A binder for a protein surface that mixes hydrocarbon with charge has to cover the nonpolar side chains closely while leaving the charged groups with either a partner or access to water. Such a surface is found on the co-chaperone DjlA N-terminal domain-containing protein from Burkholderia, approached here with a helical minibinder of 63 residues. All structures and binding effects described below are computed, and none has been measured.

The target sequence, which may be one domain of the protein, is MRSYPQNSPQAAARIVALMLVADGHVDRREEQVIEALDVYGQLGLDAAQFARIMKDLHEDRQTSHFHATSHLGATTVNMLTHEIDAPILRRKVLQLCFAVIAADGFLADGEIETIRLILNAWAPSST

The starting binder sequence is MSKKKKKKKERYKRLLEIIEEYLKNRYDKEEKEVLAEIIRELGKMFKDDEEFQKLVKAILKLV

This is the structural model for those sequences.
């Protein structure tokens, strides 16, 4: 899993992309929703940059850390969420994740678990 | 009655319950406002379902 700069548009986009591939369902309807919501544009990316992030994430799903084991998935989500600690960017990522869910009308168990992990990772830990 | 629609409603209900649990431990007003807008958008998907709307209203009281 490649590392992106802290609070970068690429790091934020990858979390939204993780939602899109959480159960392996990326179809034309989801692509149309991404375009209609201007997901990558809202993050300051163009379509080619977002497509590259989606492609890299898809290739990483062919590795053992994307197995059906939920603890490996939780480790991945925790790593990706730690790249984002700016409150404004965290809120934007949540807005985009839920906007995709609402517009697509398709919600799988994998997406529910991914949201739970994101929220848990971003819960205040004021230590 | 479509079994697919009942399963879809149940999945979105679980999503709302996850948000509800998260809100019980949150005091960040701006984050709560973002989540409140999300909850309202999800509510629009099931606006004719009284059980779902009751859950939406209950969760919004946490905001």
């Amino acid at each position: 899993m490649r590392s992106y700069p802290q609070n970068s548009p690429q790091a934020a986009a990858r979390i939204v992309a993780l939602m899109l591939v959480a159960d392996g369902h990326v179809d034309r309807r989801e692509e149309q929703v991404i375009e209609a919501l201007d997901v990558y544009g809202q993050l300051g990316l163009d379509a080619a940059q977002f497509a590259r992030i989606m492609k890299d994430l898809h290739e990483d799903r062919q590795t053992s850390h994307f197995h059906a084991t939920s603890h490996l998935g939780a480790t991945t989500v925790n790593m990706l969420t730690h790249e984002i600690d700016a409150p404004i960017l965290r809120r934007k990522v949540l807005q985009l994740c839920f906007a995709v869910i609402a517009a697509d009308g398709f919600l799988a168990d994998g997406e529910i678990e991914t949201i739970r992990l994101i929220l848990n990772a971003w819960a205040p830990s004021s230590t | 009655m479509s079994k697919k629609k009942k399963k879809k409603k149940e999945r979105y209900k679980r999503l709302l319950e996850i948000i509800e649990e998260y809100l019980k431990n949150r005091y960040d007003k701006e984050e709560k406002e973002v989540l409140a807008e999300i909850i309202r958008e999800l509510g629009k998907m099931f606006k004719d379902d009284e059980e779902f709307q009751k859950l939406v209203k209950a969760i919004l009281k946490l905001v």

In the starting model, the binder's first helix runs along the site, from K8 beside the target's G105 to Y22 against its L119 and A123. Between them, binder residues Y12, L15 and I19 cover the target's I101, L107, I115 and F98. The second helix meets the target's R91, Q95 and F98. Each variant is made from, and compared with, the best design so far, called the incumbent. All mutations are in the binder.

K8->S/E30->D ranks worse than the starting design. K8 donates a hydrogen bond to the backbone of the target's G105, and E30 lies against the target's R91. Neither replacement keeps a lasting contact, and the binder adopts a different pose. Both new side chains are shorter, so lost reach is a plausible cause.

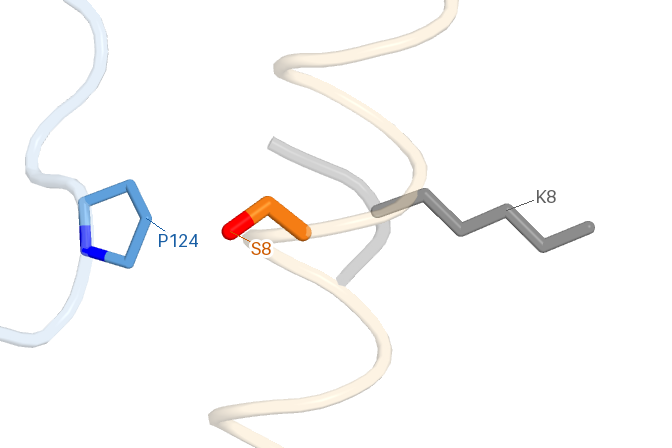
K8->S is shown near the target's P124, with the old binder laid onto the new pose, the old side chain gray, the new one orange and target residues blue. Throughout, dashed lines are the polar contacts of just the one model drawn; the text follows the consensus of the predictions, so the two can differ.

Y12->L/I19->G is strongly disfavored by the calculation. In the incumbent, Y12 covers the target's I101 and L107, and I19 rests on its F98. The variant cannot be placed reliably, so its contacts are unknown. Leucine offers less surface than tyrosine, while glycine removes a side chain altogether and tends to destabilize a helix.

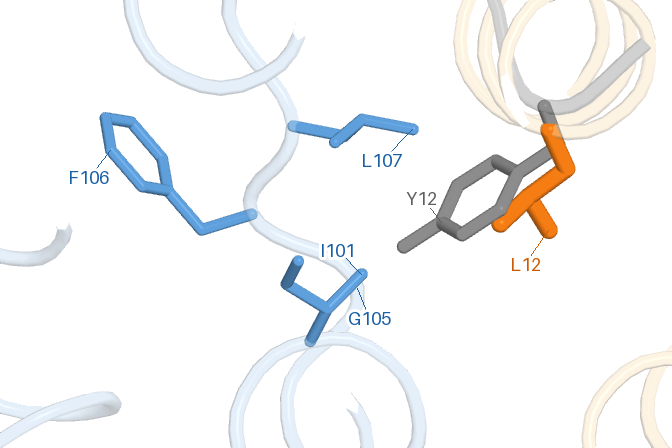
Y12->L is shown with the target's I101, G105, F106 and L107.

V34->L/L42->F, both in the second helix, ranks better and becomes the incumbent. L34 lies against the target's R91 and Q95, as valine did. L42 had no persistent partner, whereas F42 reaches the target's F98, I101 and A102. An aromatic ring extending the nonpolar interface is an attractive explanation, but leucine also suits a helix better than valine, and the two effects are not separated.

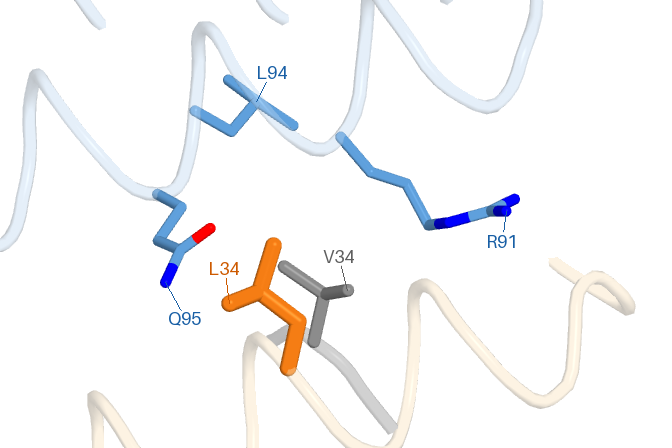
V34->L is shown with the target's R91, L94 and Q95.

With R11->K/R26->I, the ranking improves again, and both mutations are carried forward. K11 does what arginine did, laying its aliphatic chain over the target's L107 and I112 and forming a salt bridge with D109. In the binder's loop, R26 only grazes the target's P124 in the preceding model, while I26 sits against it. A compact hydrocarbon suits the nonpolar ring of proline and may account for the gain, although a contribution from lysine cannot be excluded.

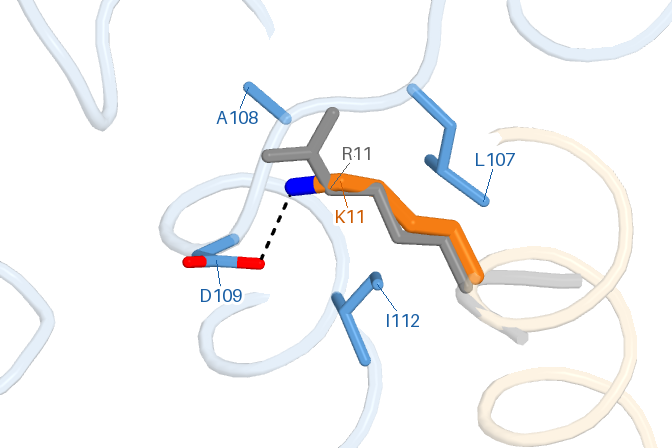
R11->K is shown with the target's L107, A108, D109 and I112.

R14->Y/Y22->Q ranks far worse. In the first helix, R14 gives up a salt bridge with the target's D109, and the tyrosine leans on I112 instead. Q22 still touches the target's L119 and forms a hydrogen bond with N120, but lacks the contact that Y22 makes with A123. The binder's L15 also loses the target's I115. The new interactions appear to be poor compensation for a charge pair and a broad aromatic surface.

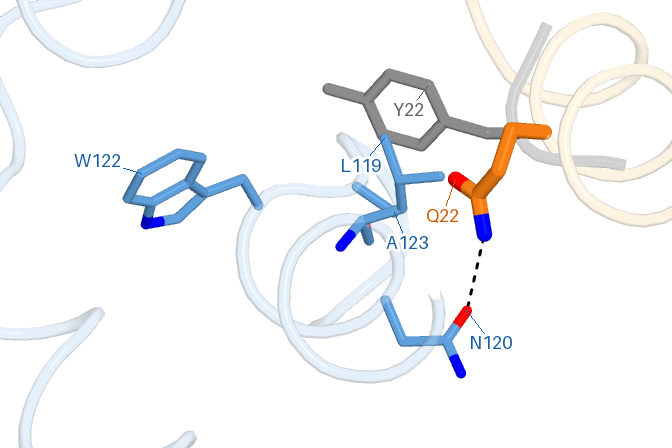
Y22->Q is shown with the target's L119, N120, W122 and A123.

The calculation strongly disfavors L15->Y/L34->R and finds no dependable arrangement for the complex. The incumbent's L15 is enclosed by the target's F98, I101, L107 and I115, a setting that probably leaves little room for a larger ring or its hydroxyl. Arginine in place of L34 would also bring positive charge close to the target's R91. Either could disrupt the interface.

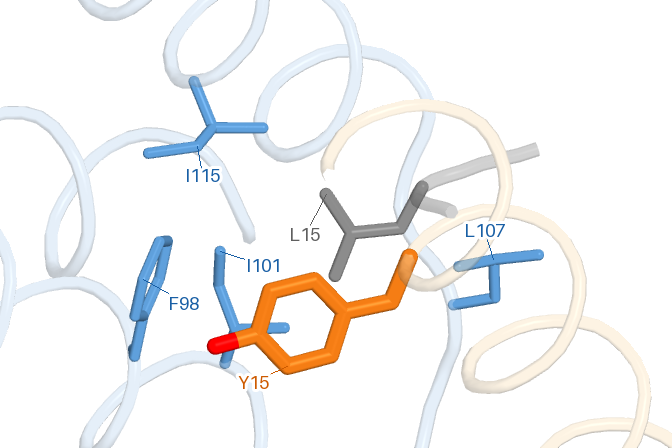
L15->Y is shown with the target's F98, I101, L107 and I115.

Y22->R/E30->Q falls far below the incumbent. R22 retains the tyrosine's contacts with the target's L119 and A123 and adds a hydrogen bond to the backbone of W122. Q30 stays against the target's R91, although the binder's E31 loses it. These modest changes do not explain so large a drop. A flexible, charged chain may cover the patch less well than a ring, and glutamine removes a negative charge near R91.

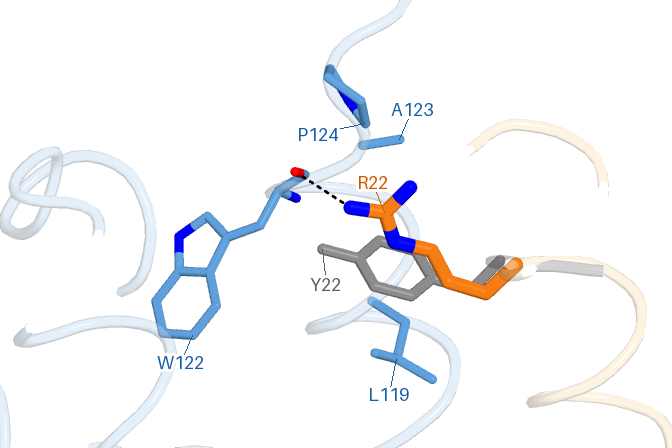
Y22->R is shown with the target's L119, W122, A123 and P124.

I18->F/I38->Y is disfavored. F18 adds the target's I112 to the existing contact with R116, and Y38 extends from the target's F98 to A99 and A102. Elsewhere, however, the binder's L15 loses F98 and I101, and L34 loses R91. The larger rings seem to gain their contacts at the expense of the fit at the center.

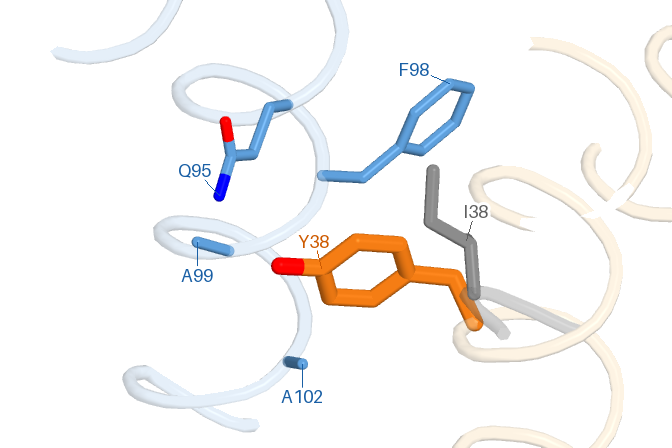
I38->Y is shown with the target's Q95, F98, A99 and A102.

For Y22->I/N25->L, the ranking is much worse. I22 touches the target's L119 and N120 but not A123, so hydrophobic character alone does not reproduce the tyrosine's fit. N25 only brushes the target's P124, and leucine is similarly tentative across A123, P124 and S125. Meanwhile, the target's R91 loses its salt bridge with the binder's D28 and its contact with E30, which suggests a disturbance spreading through the loop.

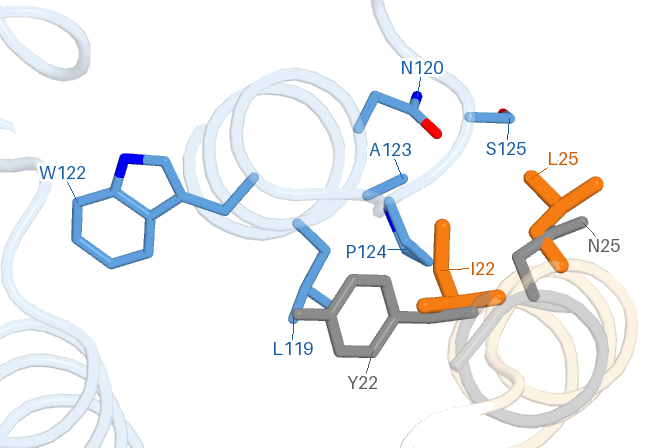
Y22->I and N25->L are shown with the target's L119, N120, W122, A123, P124 and S125.

D28->T/I38->A also ranks far worse. Neutral threonine cannot maintain the salt bridge between D28 and the target's R91, and finds no other stable partner. A38 still touches the target's F98, but with only a methyl group. The pose shifts, separating the binder's Y22 from A123 and E31 from R91. Lost charge pairing and thinner coverage of the ring may both contribute.

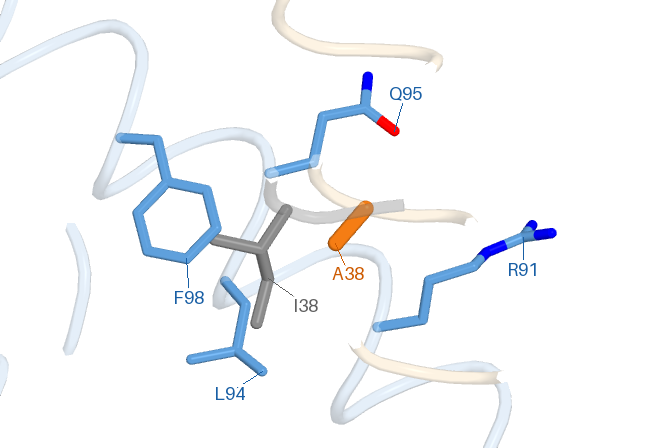
I38->A is shown with the target's R91, L94, Q95 and F98, with the old binder laid onto the new pose.

L15->R/L35->A is heavily disfavored, and the binder's position becomes uncertain. Arginine would place a charge among the nonpolar target residues that surround L15, where shedding water is costly. That is the likelier cause, since L35 makes only glancing contact with the target's F98, though alanine there could weaken the packing between the binder's own helices.

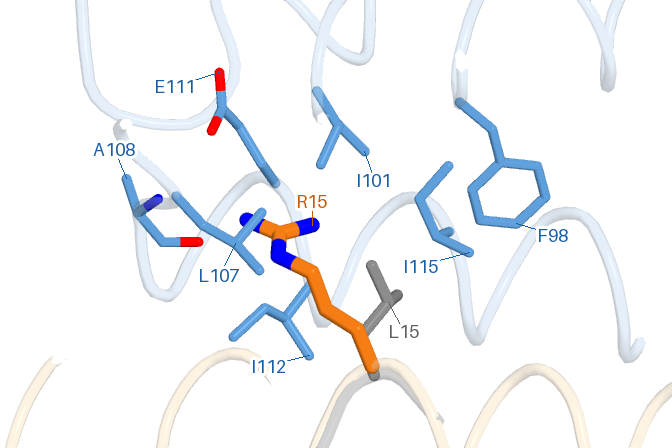
L15->R is shown with the target's F98, I101, L107, I112 and I115, with the variant laid onto the earlier design's pose.

K8->R/F42->M ranks below the incumbent. The pose shifts, and R8, lacking the lysine's hydrogen bond to the target's G105, ends up near a like charge, the target's R29. M42 leaves the target's F98 and I101 for its V33, A99 and A103, while keeping A102. The binder's K11 exchanges D109 for D104 and E111, and R14 loses D109 too. The original side chains may help to hold the binder in register.

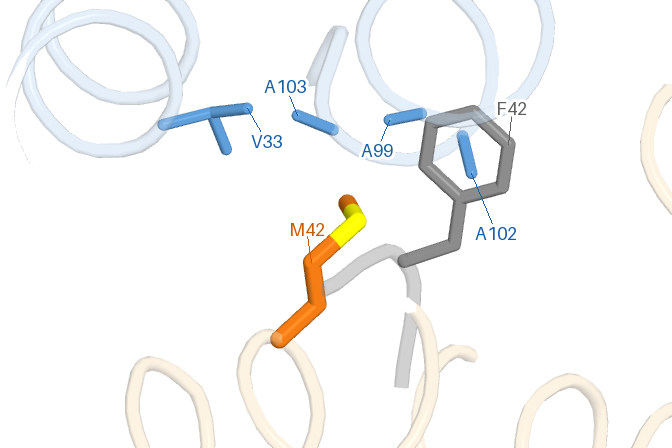
F42->M is shown with the target's V33, A99, A102 and A103, with the old binder laid onto the new pose.

The calculation disfavors K11->R/Y12->W. The restored arginine makes the same contacts as lysine. W12 covers the target's I101 and L107 and reaches G105, but lacks the hydrogen bond that Y12 makes to the I101 backbone in the incumbent. The binder's K8 loses its bond to G105, and L15 loses F98 and I101. The bulkier indole may displace its neighbors, although it is not tested alone.

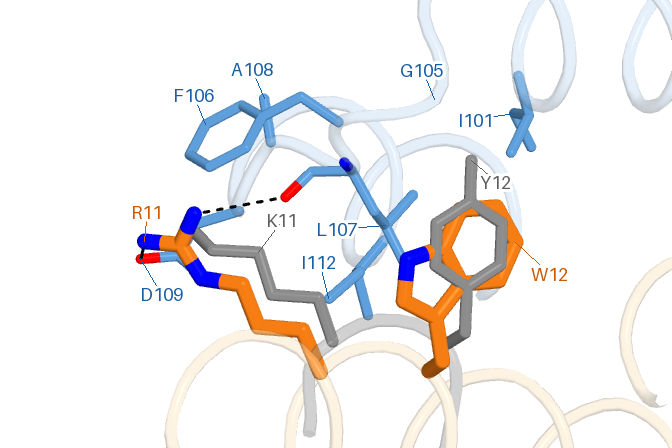
K11->R and Y12->W are shown with the target's I101, G105, L107, D109 and I112.

I18->L/F42->N ranks worse. L18 keeps the target's R116 and adds I112. N42 replaces the ring's nonpolar contacts with hydrogen bonds to the backbone of the target's Q95 and A99. The pose shifts, breaking the binder's K8 bond to G105 and its K11 salt bridge with D109. Methionine at position 42 also accompanies a shift, which supports an anchoring role for phenylalanine.

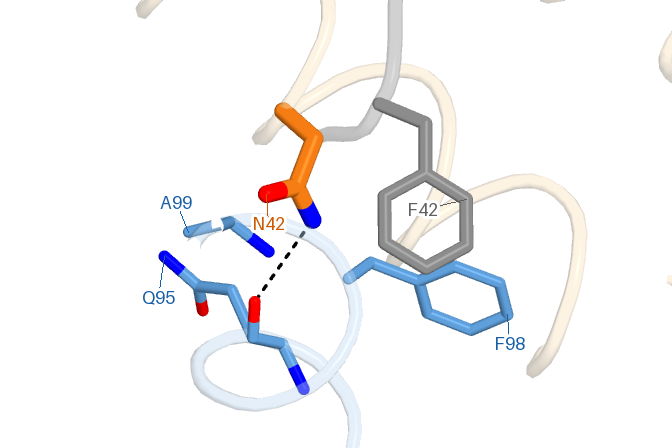
F42->N is shown with the target's Q95, F98 and A99, with the old binder laid onto the new pose.

K8->T/I19->M is likewise disfavored. Threonine, like serine, fails to keep the lysine's hold on the target's G105. M19 remains against the target's F98, and the binder's L35 now joins it, but L15 loses I115. Both the missing hydrogen bond and the altered packing could be responsible.

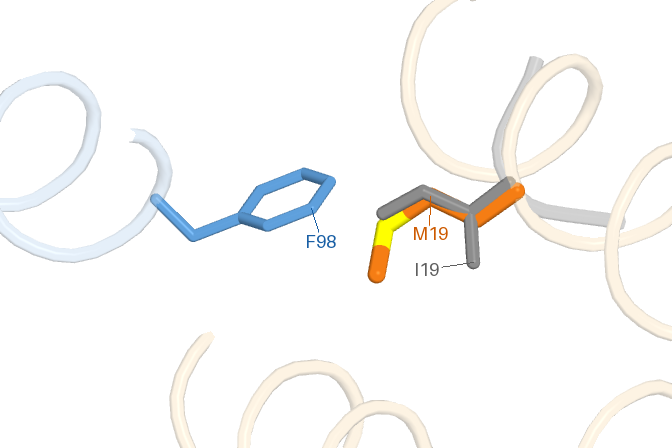
I19->M is shown with the target's F98.

I19->L/Y22->I drops far in the ranking. Leucine, though an isomer of isoleucine, only skims the target's F98 and L119. I22 again keeps L119 without reaching A123. The binder's L15 loses I101 and I115, and E30 loses R91. As the replacements are both nonpolar, the problem is probably one of shape.

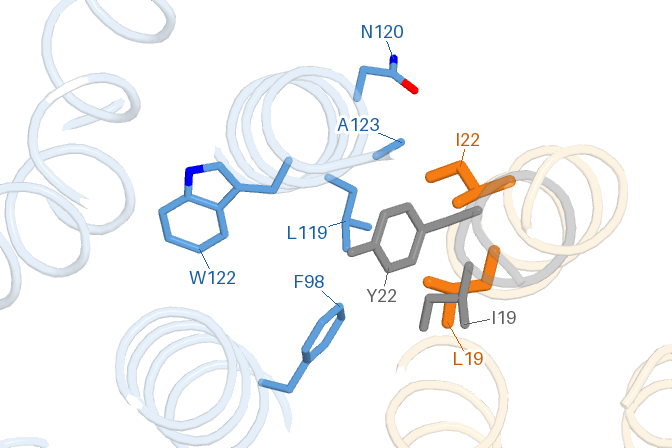
Y22->I and I19->L are shown with the target's F98, L119, N120, W122 and A123.

K11->T/I19->A is strongly disfavored and yields no trustworthy model of the complex. Threonine lacks both the charge that pairs K11 with the target's D109 and the long chain that covers L107 and I112. Alanine removes most of the surface that I19 presents to F98. This resembles the result with glycine at position 19, although each comes with a second mutation.

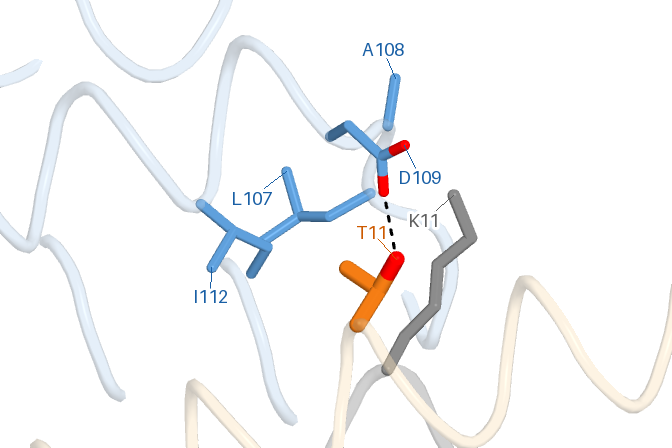
K11->T is shown with the target's L107, A108, D109 and I112.

The best design overall carries V34->L/L42->F and R11->K/R26->I. It ranks far better than the starting design, and its interface is predicted with confidence.

Its sequence is MSKKKKKKKEKYKRLLEIIEEYLKNIYDKEEKELLAEIIREFGKMFKDDEEFQKLVKAILKLV

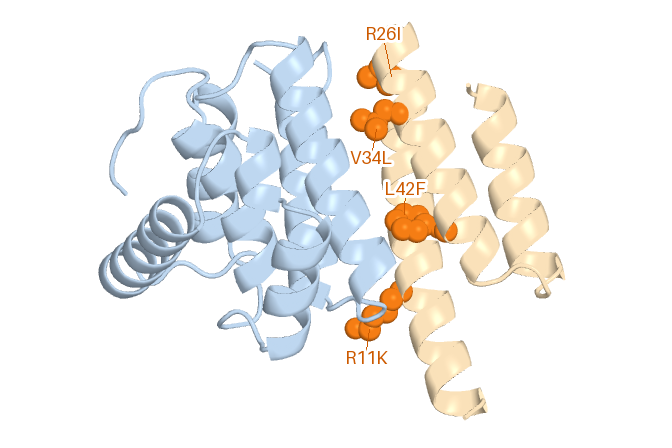
The whole final complex is shown with the target pale blue, the binder pale orange and the side chains that differ from the start as orange spheres.

Because the mutations come in pairs, preferences at single positions remain inferences. The predictions favor a closely fitted nonpolar center, with the binder's L15 among the target's F98, I101, L107 and I115, the branched I19 and I38 against F98, and F42 spanning F98, I101 and A102. They favor tyrosines on either side, Y12 over I101 and L107 and Y22 over L119 and A123, with aliphatic side chains at 18, 26 and 34 against R116, P124 and the R91 and Q95 pair, respectively. At the rim, they favor lysine at 8 for the G105 backbone, long cationic side chains at 11 and 14 for D109, and the acidic D28, E30 and E31 around R91. The calculation disfavors variants that put charge or extra bulk at 15, shrink or reshape 19, replace the rings at 12, 22 or 42, or remove the charge pairs at the rim. Added contacts also bring no predicted benefit when they come with a loosening of L15 from its pocket.